# Tuning a nanobody against a HEPN domain protein

A histidine sits at the near end of a target helix, just past a glycine-rich loop, and two of a nanobody's binding loops meet on it. The target is a HEPN domain-containing protein from unclassified Roseateles. Every structure and outcome here is computed by a predictive model rather than measured.

Target sequence: MPVTDKQLKRSAEGLAGEARDEAGRRSAISRVYYAAYHRCLRWERSLPAMSPARTRGGVHRQLIARLQTPDVECDSVLAERSRRLGQLLEDQFRRRVDADYHLQASLSASELDDQLSAAREVFEKCAAPNT

Starting nanobody: QVQLVESGGGLVQAGGSLRLSCAASGSISNAMTAGWYRQAPGKQRELVAAITPFGFTEYADSVKGRFTLSRDNAKNTVYLQMNSLKPEDTAVYYCNVERERQYWGQGTQVTVSS

Structure prediction before any mutation:
Amino acid sequence: MPVTDKQLKRSAEGLAGEARDEAGRRSAISRVYYAAYHRCLRWERSLPAMSPARTRGGVHRQLIARLQTPDVECDSVLAERSRRLGQLLEDQFRRRVDADYHLQASLSASELDDQLSAAREVFEKCAAPNT
Amino acid sequence: QVQLVESGGGLVQAGGSLRLSCAASGSISNAMTAGWYRQAPGKQRELVAAITPFGFTEYADSVKGRFTLSRDNAKNTVYLQMNSLKPEDTAVYYCNVERERQYWGQGTQVTVSS
């Protein structure tokens, strides 16, 4: 893999710091989401069992659904962390969809800050010890 | 709206190869997640392969080493190279692109005879 999720996060944070207009903020929102997505995907591989959740969506919606419905083999700490990660990723996914595709809508000034805060929590929770 | 057109399916002998193509219309870019899913009769649709904007690929365990997903950005097309085909690969194969919502093709039949 030529790039890591941590490198994606650093790159996305750089774009956010350089943003000077709404187009720049939208680009940063999108890149921040993908960093968080790939971090969650890697974290999920450390779980004792894959969530049984299924959805008709693609890989983004499937990961969110799996995180929100952790397998019964996850203890209460892992299960709660998984649900929180799923909620954070779902919120970021919706902001990414707005940023990438809802060009007629105006994004609020806080959307980028909220996206960055959510991704920071994703990375912190994914790095936390499992015991 | 995005329309997805799959091609390249058909009947092939076990051990053979096929290349599936998914051509997209409309406003699609290499920044989108795209992939292939399959559904055999009586089974749920399952992921075969997906690619995200930074070139990350995901494969089902059952196809790793045999199938290769690629993207031609100039043609707005996603390919699935399927080698060493097995009867268990028999299914309808669906292209998927995620933009503001999920877009699916109509599917292309792949039949692998023993």
């Amino acid at each position: 893999m030529p790039v890591t999720d941590k490198q994606l996060k650093r790159s996305a944070e750089g774009l956010a710091g350089e943003a000077r207009d709404e187009a720049g903020r939208r680009s940063a929102i999108s890149r921040v989401y993908y960093a968080a997505y790939h971090r969650c995907l890697r974290w999920e591989r450390s779980l004792p069992a894959m969530s049984p959740a299924r959805t008709r969506g693609g890989v983004h919606r499937q990961l969110i659904a799996r995180l929100q419905t952790p397998d019964v083999e996850c203890d209460s700490v892992l299960a709660e962390r998984s649900r929180r990660l799923g909620q954070l990723l779902e919120d970021q996914f919706r902001r990414r969809v707005d940023a990438d595709y809802h060009l007629q809508a105006s994004l609020s000034a806080s959307e980028l800050d909220d996206q960055l805060s959510a991704a920071r929590e994703v990375f912190e929770k994914c790095a936390a010890p499992n015991t | 709206q995005v329309q997805l057109v799959e091609s390249g399916g058909g009947l092939v002998q076990a051990g053979g190869s096929l290349r599936l193509s998914c051509a997209a219309s409309g406003s699609i870019s290499n920044a989108m997640t795209a992939g292939w899913y399959r559904q055999a009769p009586g089974k749920q649709r399952e992921l075969v392969a997906a690619i995200t904007p930074f070139g990350f690929t995901e494969y089902a365990d059952s196809v790793k080493g045999r199938f290769t997903l690629s993207r031609d950005n100039a043609k707005n097309t996603v390919y699935l190279q399927m080698n060493s085909l097995k009867p268990e690969d028999t299914a309808v194969y669906y292209c998927n692109v995620e933009r503001e919502r999920q877009y699916w093709g109509q599917g292309t039949q792949v039949t692998v005879s023993s």

Numbering is sequential along each chain and follows no antibody scheme. That histidine is target His60, touched by binder Thr33 in CDR1 and Glu98 in CDR3. CDR2 lies against target Arg31, Tyr34 and His38, while the framework covers target Val59. Each step makes swaps in the parent, the best design so far.

## Step 1: Q102D

Q: Binder Gln102, in CDR3, rests on target Gly57 and hydrogen-bonds to the Gly58 backbone. The claim is that Q102D improves predicted binding. Agree or disagree?

A: Agree, by a large margin. Asp102 keeps both contacts and adds a salt bridge to target Arg61, the likely source of the gain. Binder Glu98 and Glu100 also gain hydrogen bonds, to target Val59 and Arg61 respectively. This becomes the parent.

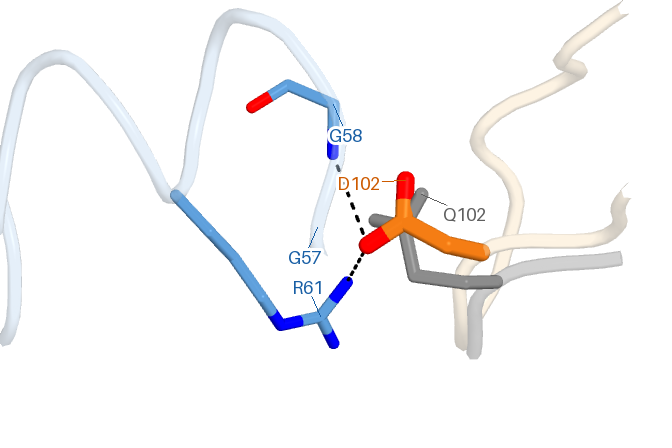
Q102D beside Gly57, Gly58 and Arg61, with the old side chain gray, the new one orange and target residues blue. In every panel, a dashed line is a polar contact in that particular model; a bond that most other predictions lack is treated as absent in the text.

## Step 2: P53G/F54Y/E58D/D102H

Q: Binder Pro53 touches target Tyr34, Phe54 meets target Leu8, Arg31 and Tyr34, Glu58 hydrogen-bonds to target Tyr37, and Asp102 pairs with target Arg61. What's the verdict on P53G/F54Y/E58D/D102H?

A: Unfavorable, with far weaker predicted binding. The variant cannot be reliably placed on the target. Losing the salt bridge may contribute, but no swap is isolated.

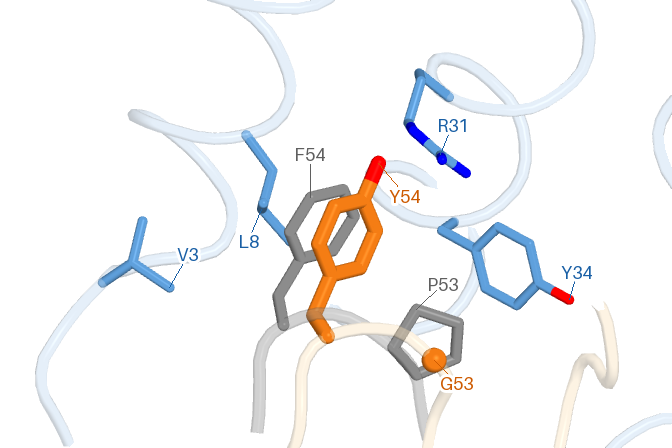
F54Y and P53G laid onto the parent's pose, near target Leu8, Arg31 and Tyr34.

## Step 3: T33S/F54Y/E98F/R99G

Q: Binder Thr33 and Glu98 hydrogen-bond to target His60, Phe54 lies against target Arg31, and Arg99 leans on target Tyr101. Where does T33S/F54Y/E98F/R99G land relative to the parent?

A: Far below it in the prediction, with an uncertain pose. Phenylalanine cannot replace glutamate's side-chain hydrogen bonds, which is one possible cause.

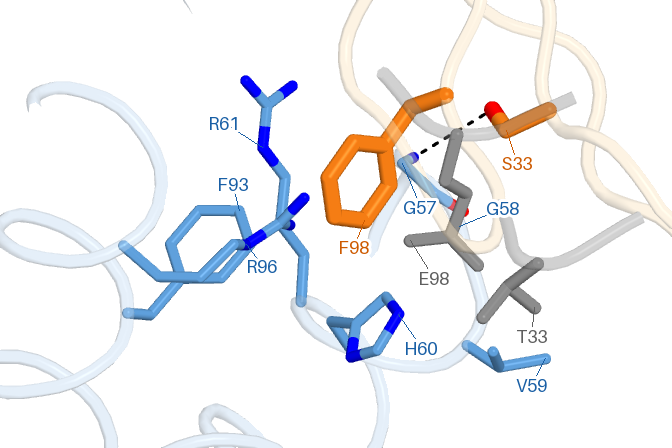
E98F and T33S around target Val59, His60 and Arg96.

## Step 4: T52V/F56L/E100A/D102R

Q: Binder Thr52 hydrogen-bonds to target His38, Phe56 covers target Val3, Leu8 and His38, and Glu100 and Asp102 engage target Arg61. Does T52V/F56L/E100A/D102R make a weaker binder?

A: Yes, far weaker as modelled, with no dependable contacts to inspect. Valine lacks threonine's hydroxyl, and Arg102 might repel target Arg61.

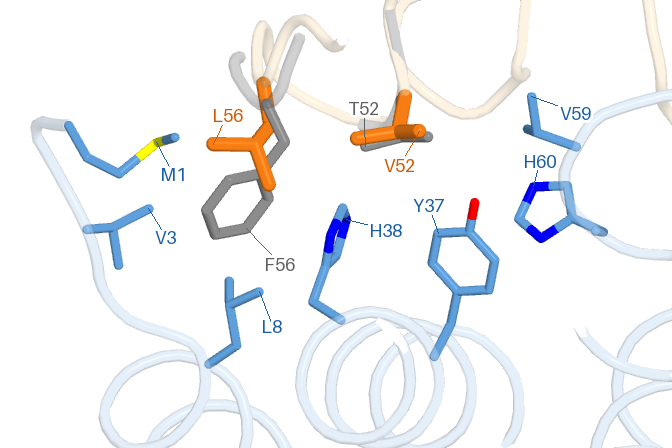
F56L and T52V laid onto the parent's pose, near target Val3, Leu8 and His38.

## Step 5: T33W/F56V/E98N/R99L

Q: Binder Thr33 and Glu98 hold target His60, Phe56 touches target His38, and Arg99 meets target Tyr101. Is the nanobody a worse binder after T33W/F56V/E98N/R99L?

A: Yes, it is predicted to bind far worse. Its placement is unresolved, though tryptophan could crowd the space beside target His60.

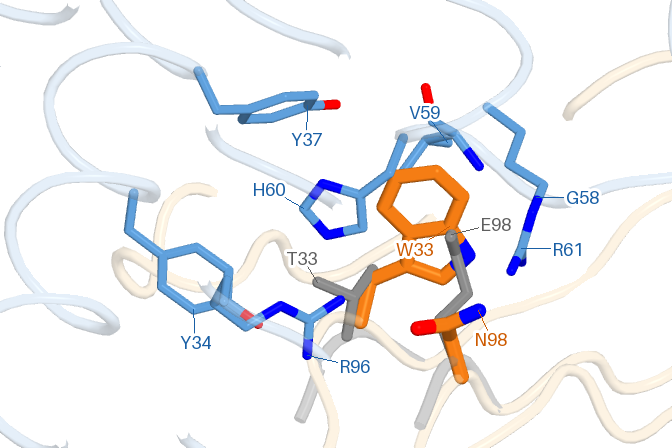
E98N and T33W laid onto the parent's pose, near target Tyr34, Val59 and His60.

## Step 6: T33S/N96Q/E98T

Q: Binder Asn96 only grazes target Gly58, while Thr33 and Glu98 bond to target His60. The claim is that T33S/N96Q/E98T beats the parent. Agree or disagree?

A: Disagree; computed binding is far worse, and no trustworthy pose emerges. Shortening both partners of target His60 may loosen the fit.

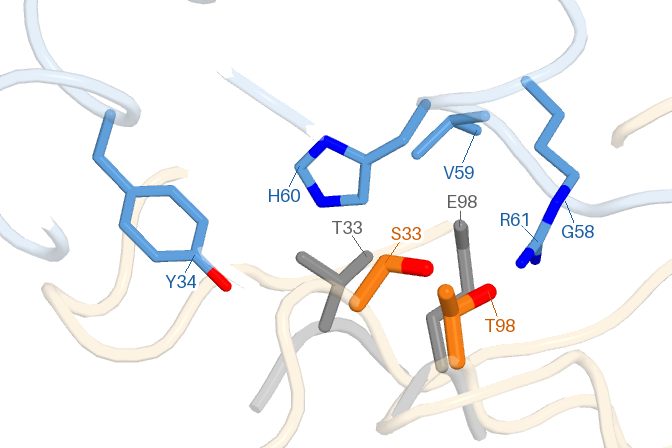
E98T and T33S laid onto the parent's pose, near target Gly58, Val59 and His60.

## Step 7: P53S

Q: Binder Pro53, in CDR2, sits against target Tyr34. What's the verdict on P53S alone?

A: Unfavorable, with far weaker predicted binding and no reliable pose. Proline restricts the backbone, so this version of CDR2 may depend on its stiffness.

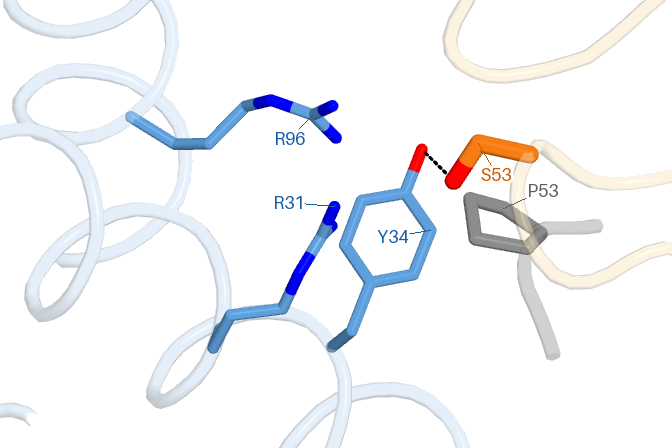
P53S near target Arg31, Tyr34 and Arg96.

## Step 8: T33I/E58D/E98N/E100T

Q: Binder Thr33 and Glu98 hydrogen-bond to target His60, Glu58 to target Tyr37, and Glu100's backbone to target Arg61. Where does T33I/E58D/E98N/E100T land?

A: Far below the parent in modelled binding. The geometry is uncertain, but several hydrogen bonds may be disturbed at once.

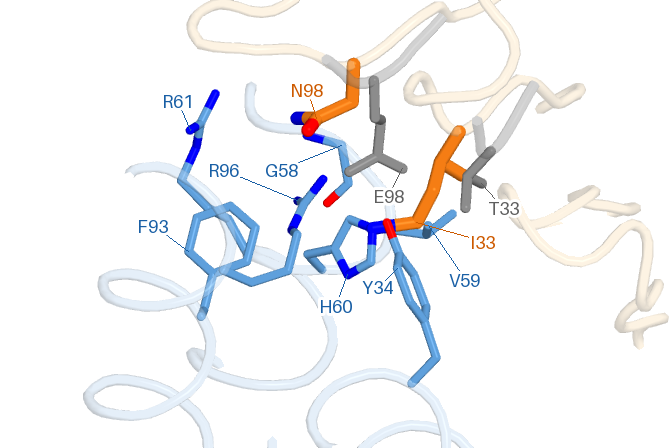
E98N and T33I around target Val59, His60 and Arg61.

## Step 9: R99F/E100F/R101D

Q: In CDR3, binder Arg99 and Glu100 lie against target Tyr101, and binder Arg101 brushes target Arg61. Does R99F/E100F/R101D weaken binding?

A: Yes, greatly, the prediction says. Two phenylalanines might reshape this polar loop, but without a dependable pose that remains a guess.

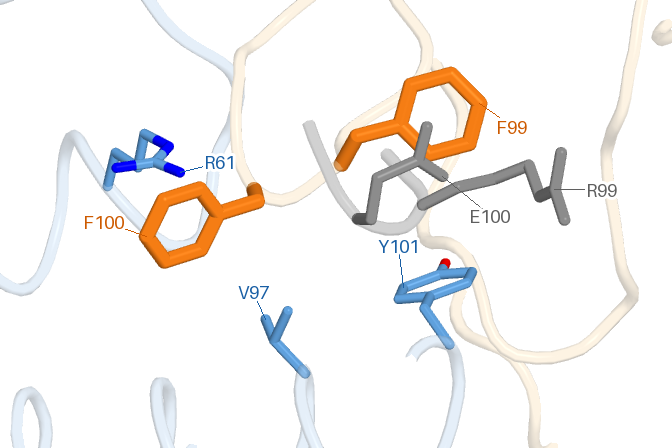
E100F and R99F near target Arg61, Val97 and Tyr101.

## Step 10: E58V

Q: Binder Glu58, in CDR2, hydrogen-bonds to target Tyr37 and rests against target Leu41. Is the nanobody worse after E58V?

A: Yes, it is expected to bind worse. Val58 loses the hydrogen bond and hardly reaches target Leu41, suggesting that this position needs length and a polar tip.

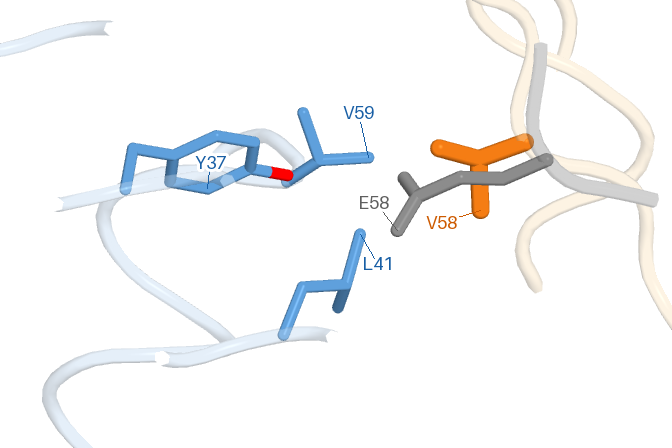
E58V beside target Tyr37, Leu41 and Val59.

## Step 11: E98Q/R99Y/D102H

Q: Binder Glu98 bonds to the backbone of target Val59 and His60, Arg99 touches target Tyr101, and Asp102 pairs with target Arg61. The claim is that E98Q/R99Y/D102H is an improvement. Agree or disagree?

A: Disagree; predicted binding is far worse, and the pose is unsettled. Removing two negative charges near target arginines is a plausible cost.

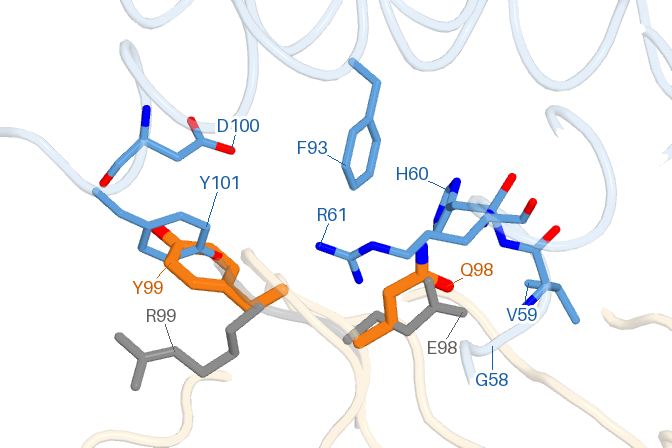
R99Y and E98Q laid onto the parent's pose, near target His60, Arg61 and Tyr101.

## Step 12: P53R/F54S/F56H

Q: Binder Pro53, Phe54 and Phe56 form a nonpolar patch over target Val3, Leu8, Arg31, Tyr34 and His38. What's the verdict on P53R/F54S/F56H?

A: Unfavorable, with far weaker computed binding and no convincing placement. Lost packing or a new positive charge near target Arg31 could be responsible.

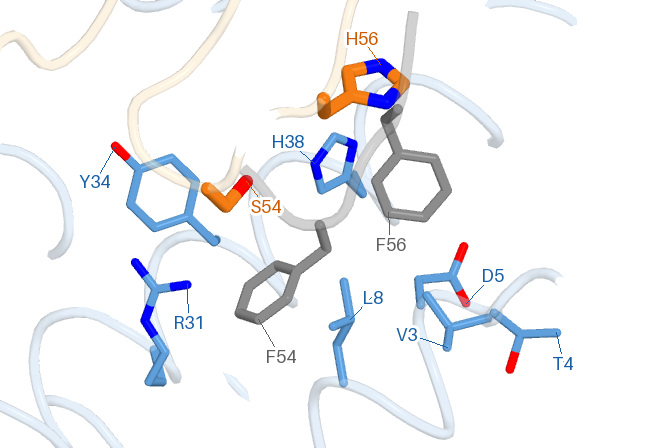
F56H and F54S near target Val3, Leu8, Arg31 and His38.

## Step 13: T33F/F56W/R101Y

Q: Binder Thr33 bonds to target His60, Phe56 covers target Val3, Leu8 and His38, and binder Arg101 skims target Arg61. Where does T33F/F56W/R101Y land?

A: Far below the parent, as predicted. The contacts are too uncertain to explain why, though the larger rings may not fit.

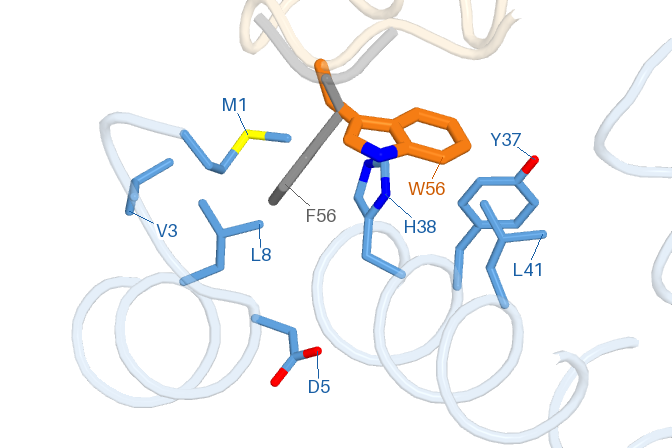
F56W laid onto the parent's pose, near target Val3, Leu8 and His38.

## Step 14: E98D

Q: Binder Glu98 lies against target Gly58 and His60 and hydrogen-bonds to the backbone of target Val59 and His60. Does E98D make a weaker binder?

A: Yes, far weaker in the model, with no secure pose. Aspartate keeps the charge but is one carbon shorter, so reach probably matters here.

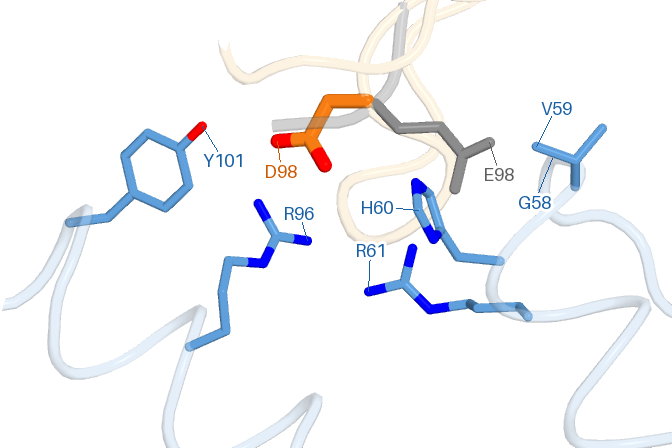
E98D laid onto the parent's pose, near target Val59, His60 and Arg96.

## Step 15: A31I/T52D/F54T/E58Q

Q: Binder Ala31's backbone bonds to target Tyr34, Thr52 to target His38, and Glu58 to target Tyr37, while Phe54 covers target Leu8, Arg31 and Tyr34. Is the nanobody worse after A31I/T52D/F54T/E58Q?

A: No, it is predicted to bind far better and becomes the parent. Ile31 now rests on target Tyr101 and bonds to it through the backbone. Asp52 and Gln58 keep their positions' hydrogen bonds and add packing against target Tyr34 and Val59 respectively. Thr54 lets go of target Arg31, and binder Phe56 leaves target Val3 and Leu8. The new packing may outweigh those losses, but no single swap can take the credit.

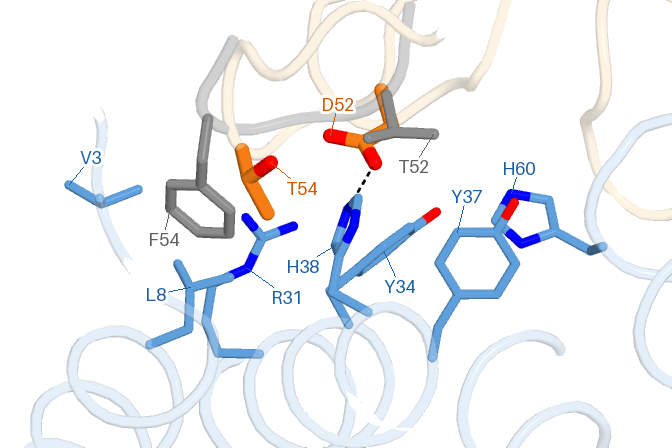
F54T and T52D near target Leu8, Arg31, Tyr34 and His38.

## Step 16: P53S

Q: Binder Pro53 still touches target Tyr34. The claim is that P53S improves on the new parent. Agree or disagree?

A: Disagree; predicted binding is about equal, so the parent stays. Ser53 keeps that contact and hydrogen-bonds to target Arg31. The same swap is very costly in step 7, so its effect depends on context. Perhaps the smaller binder Thr54 leaves that arginine accessible.

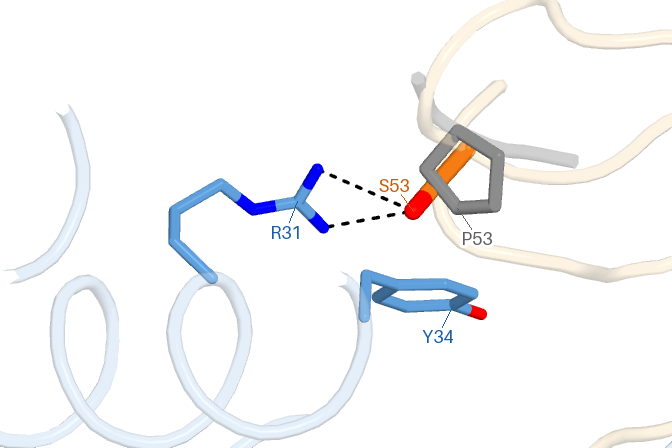
P53S beside target Arg31 and Tyr34.

## Step 17: A34M/P53S/F56I

Q: Binder Ala34 has no consistent target contact, Pro53 touches target Tyr34, and Phe56 touches target His38. What's the verdict on A34M/P53S/F56I?

A: Favorable, with stronger predicted binding, and all three swaps carry forward. Ser53 bonds to target Arg31, Ile56 reaches target Val3 as well as His38, and binder Ile31 gains contact with target Asp100. Met34 still makes no steady contact. Since P53S alone is neutral, the gain probably involves one or both of its companions.

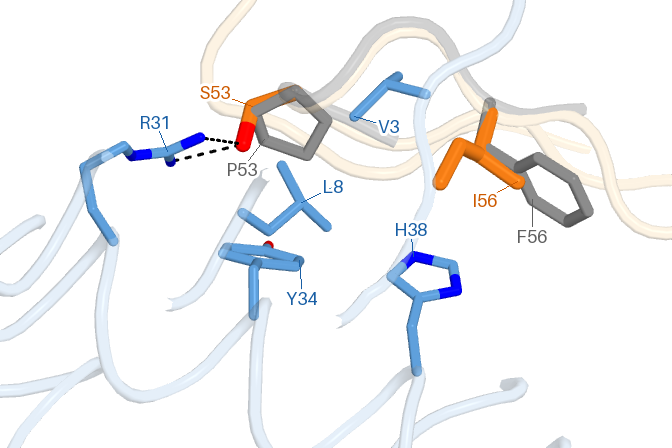
F56I and P53S near target Val3, Arg31 and His38.

## Step 18: D102Y

Q: Binder Asp102 touches target Gly57, bonds to the target's Gly58 backbone and pairs with target Arg61. Where does D102Y land?

A: Far below the parent in predicted binding. Tyr102 lies against target Arg56 and Gly57 but loses the hydrogen bond and salt bridge, probably the main cost. CDR1 also shifts, with binder Asn30 replacing Ile31 and Met32 against target Tyr101.

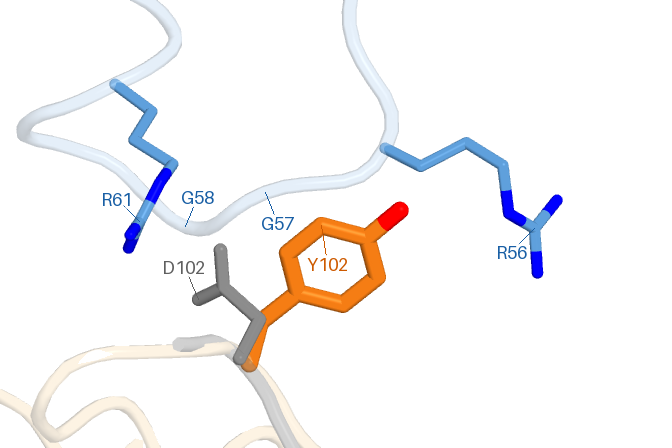
D102Y beside target Arg56, Gly57, Gly58 and Arg61.

## What this target wants

The best design comes from step 17. It carries A31I/A34M/T52D/P53S/F54T/F56I/E58Q/Q102D and is predicted to bind far better than the start, with a confidently modelled interface.

Final sequence: QVQLVESGGGLVQAGGSLRLSCAASGSISNIMTMGWYRQAPGKQRELVAAIDSTGITQYADSVKGRFTLSRDNAKNTVYLQMNSLKPEDTAVYYCNVERERDYWGQGTQVTVSS

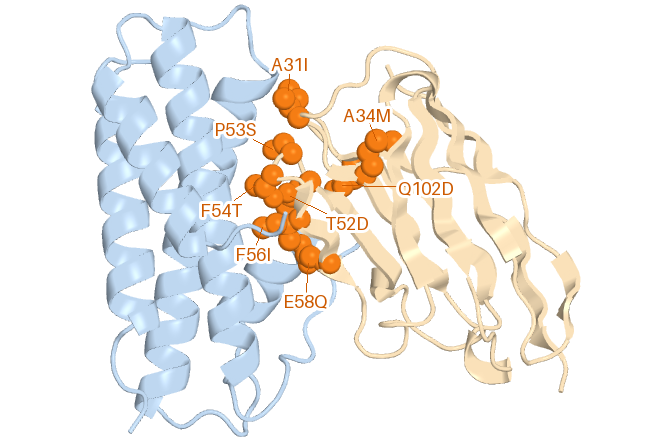
The final complex, with the target pale blue, the binder pale orange and side chains that differ from the start as orange spheres.

The predictions favor two acids in the binder's CDR3. Asp102 pairs with target Arg61, and a full-length Glu98 lies against target His60, forming a salt bridge to target Arg96 in the final design. Binder position 58 suits a long polar side chain that reaches target Tyr37.

The remaining preferences rest mostly on grouped swaps and are less certain. In the binder, they are a small hydrogen-bonding Thr33 at target His60, nonpolar Ile31 and Ile56 against target Tyr101 and Val3 respectively, and compact polar residues at 52 to 54 facing target Arg31, Tyr34 and His38.

The predictions argue against tyrosine at binder position 102, shortening Glu98 and placing valine at 58. They tolerate serine at 53 only after other swaps have changed its surroundings.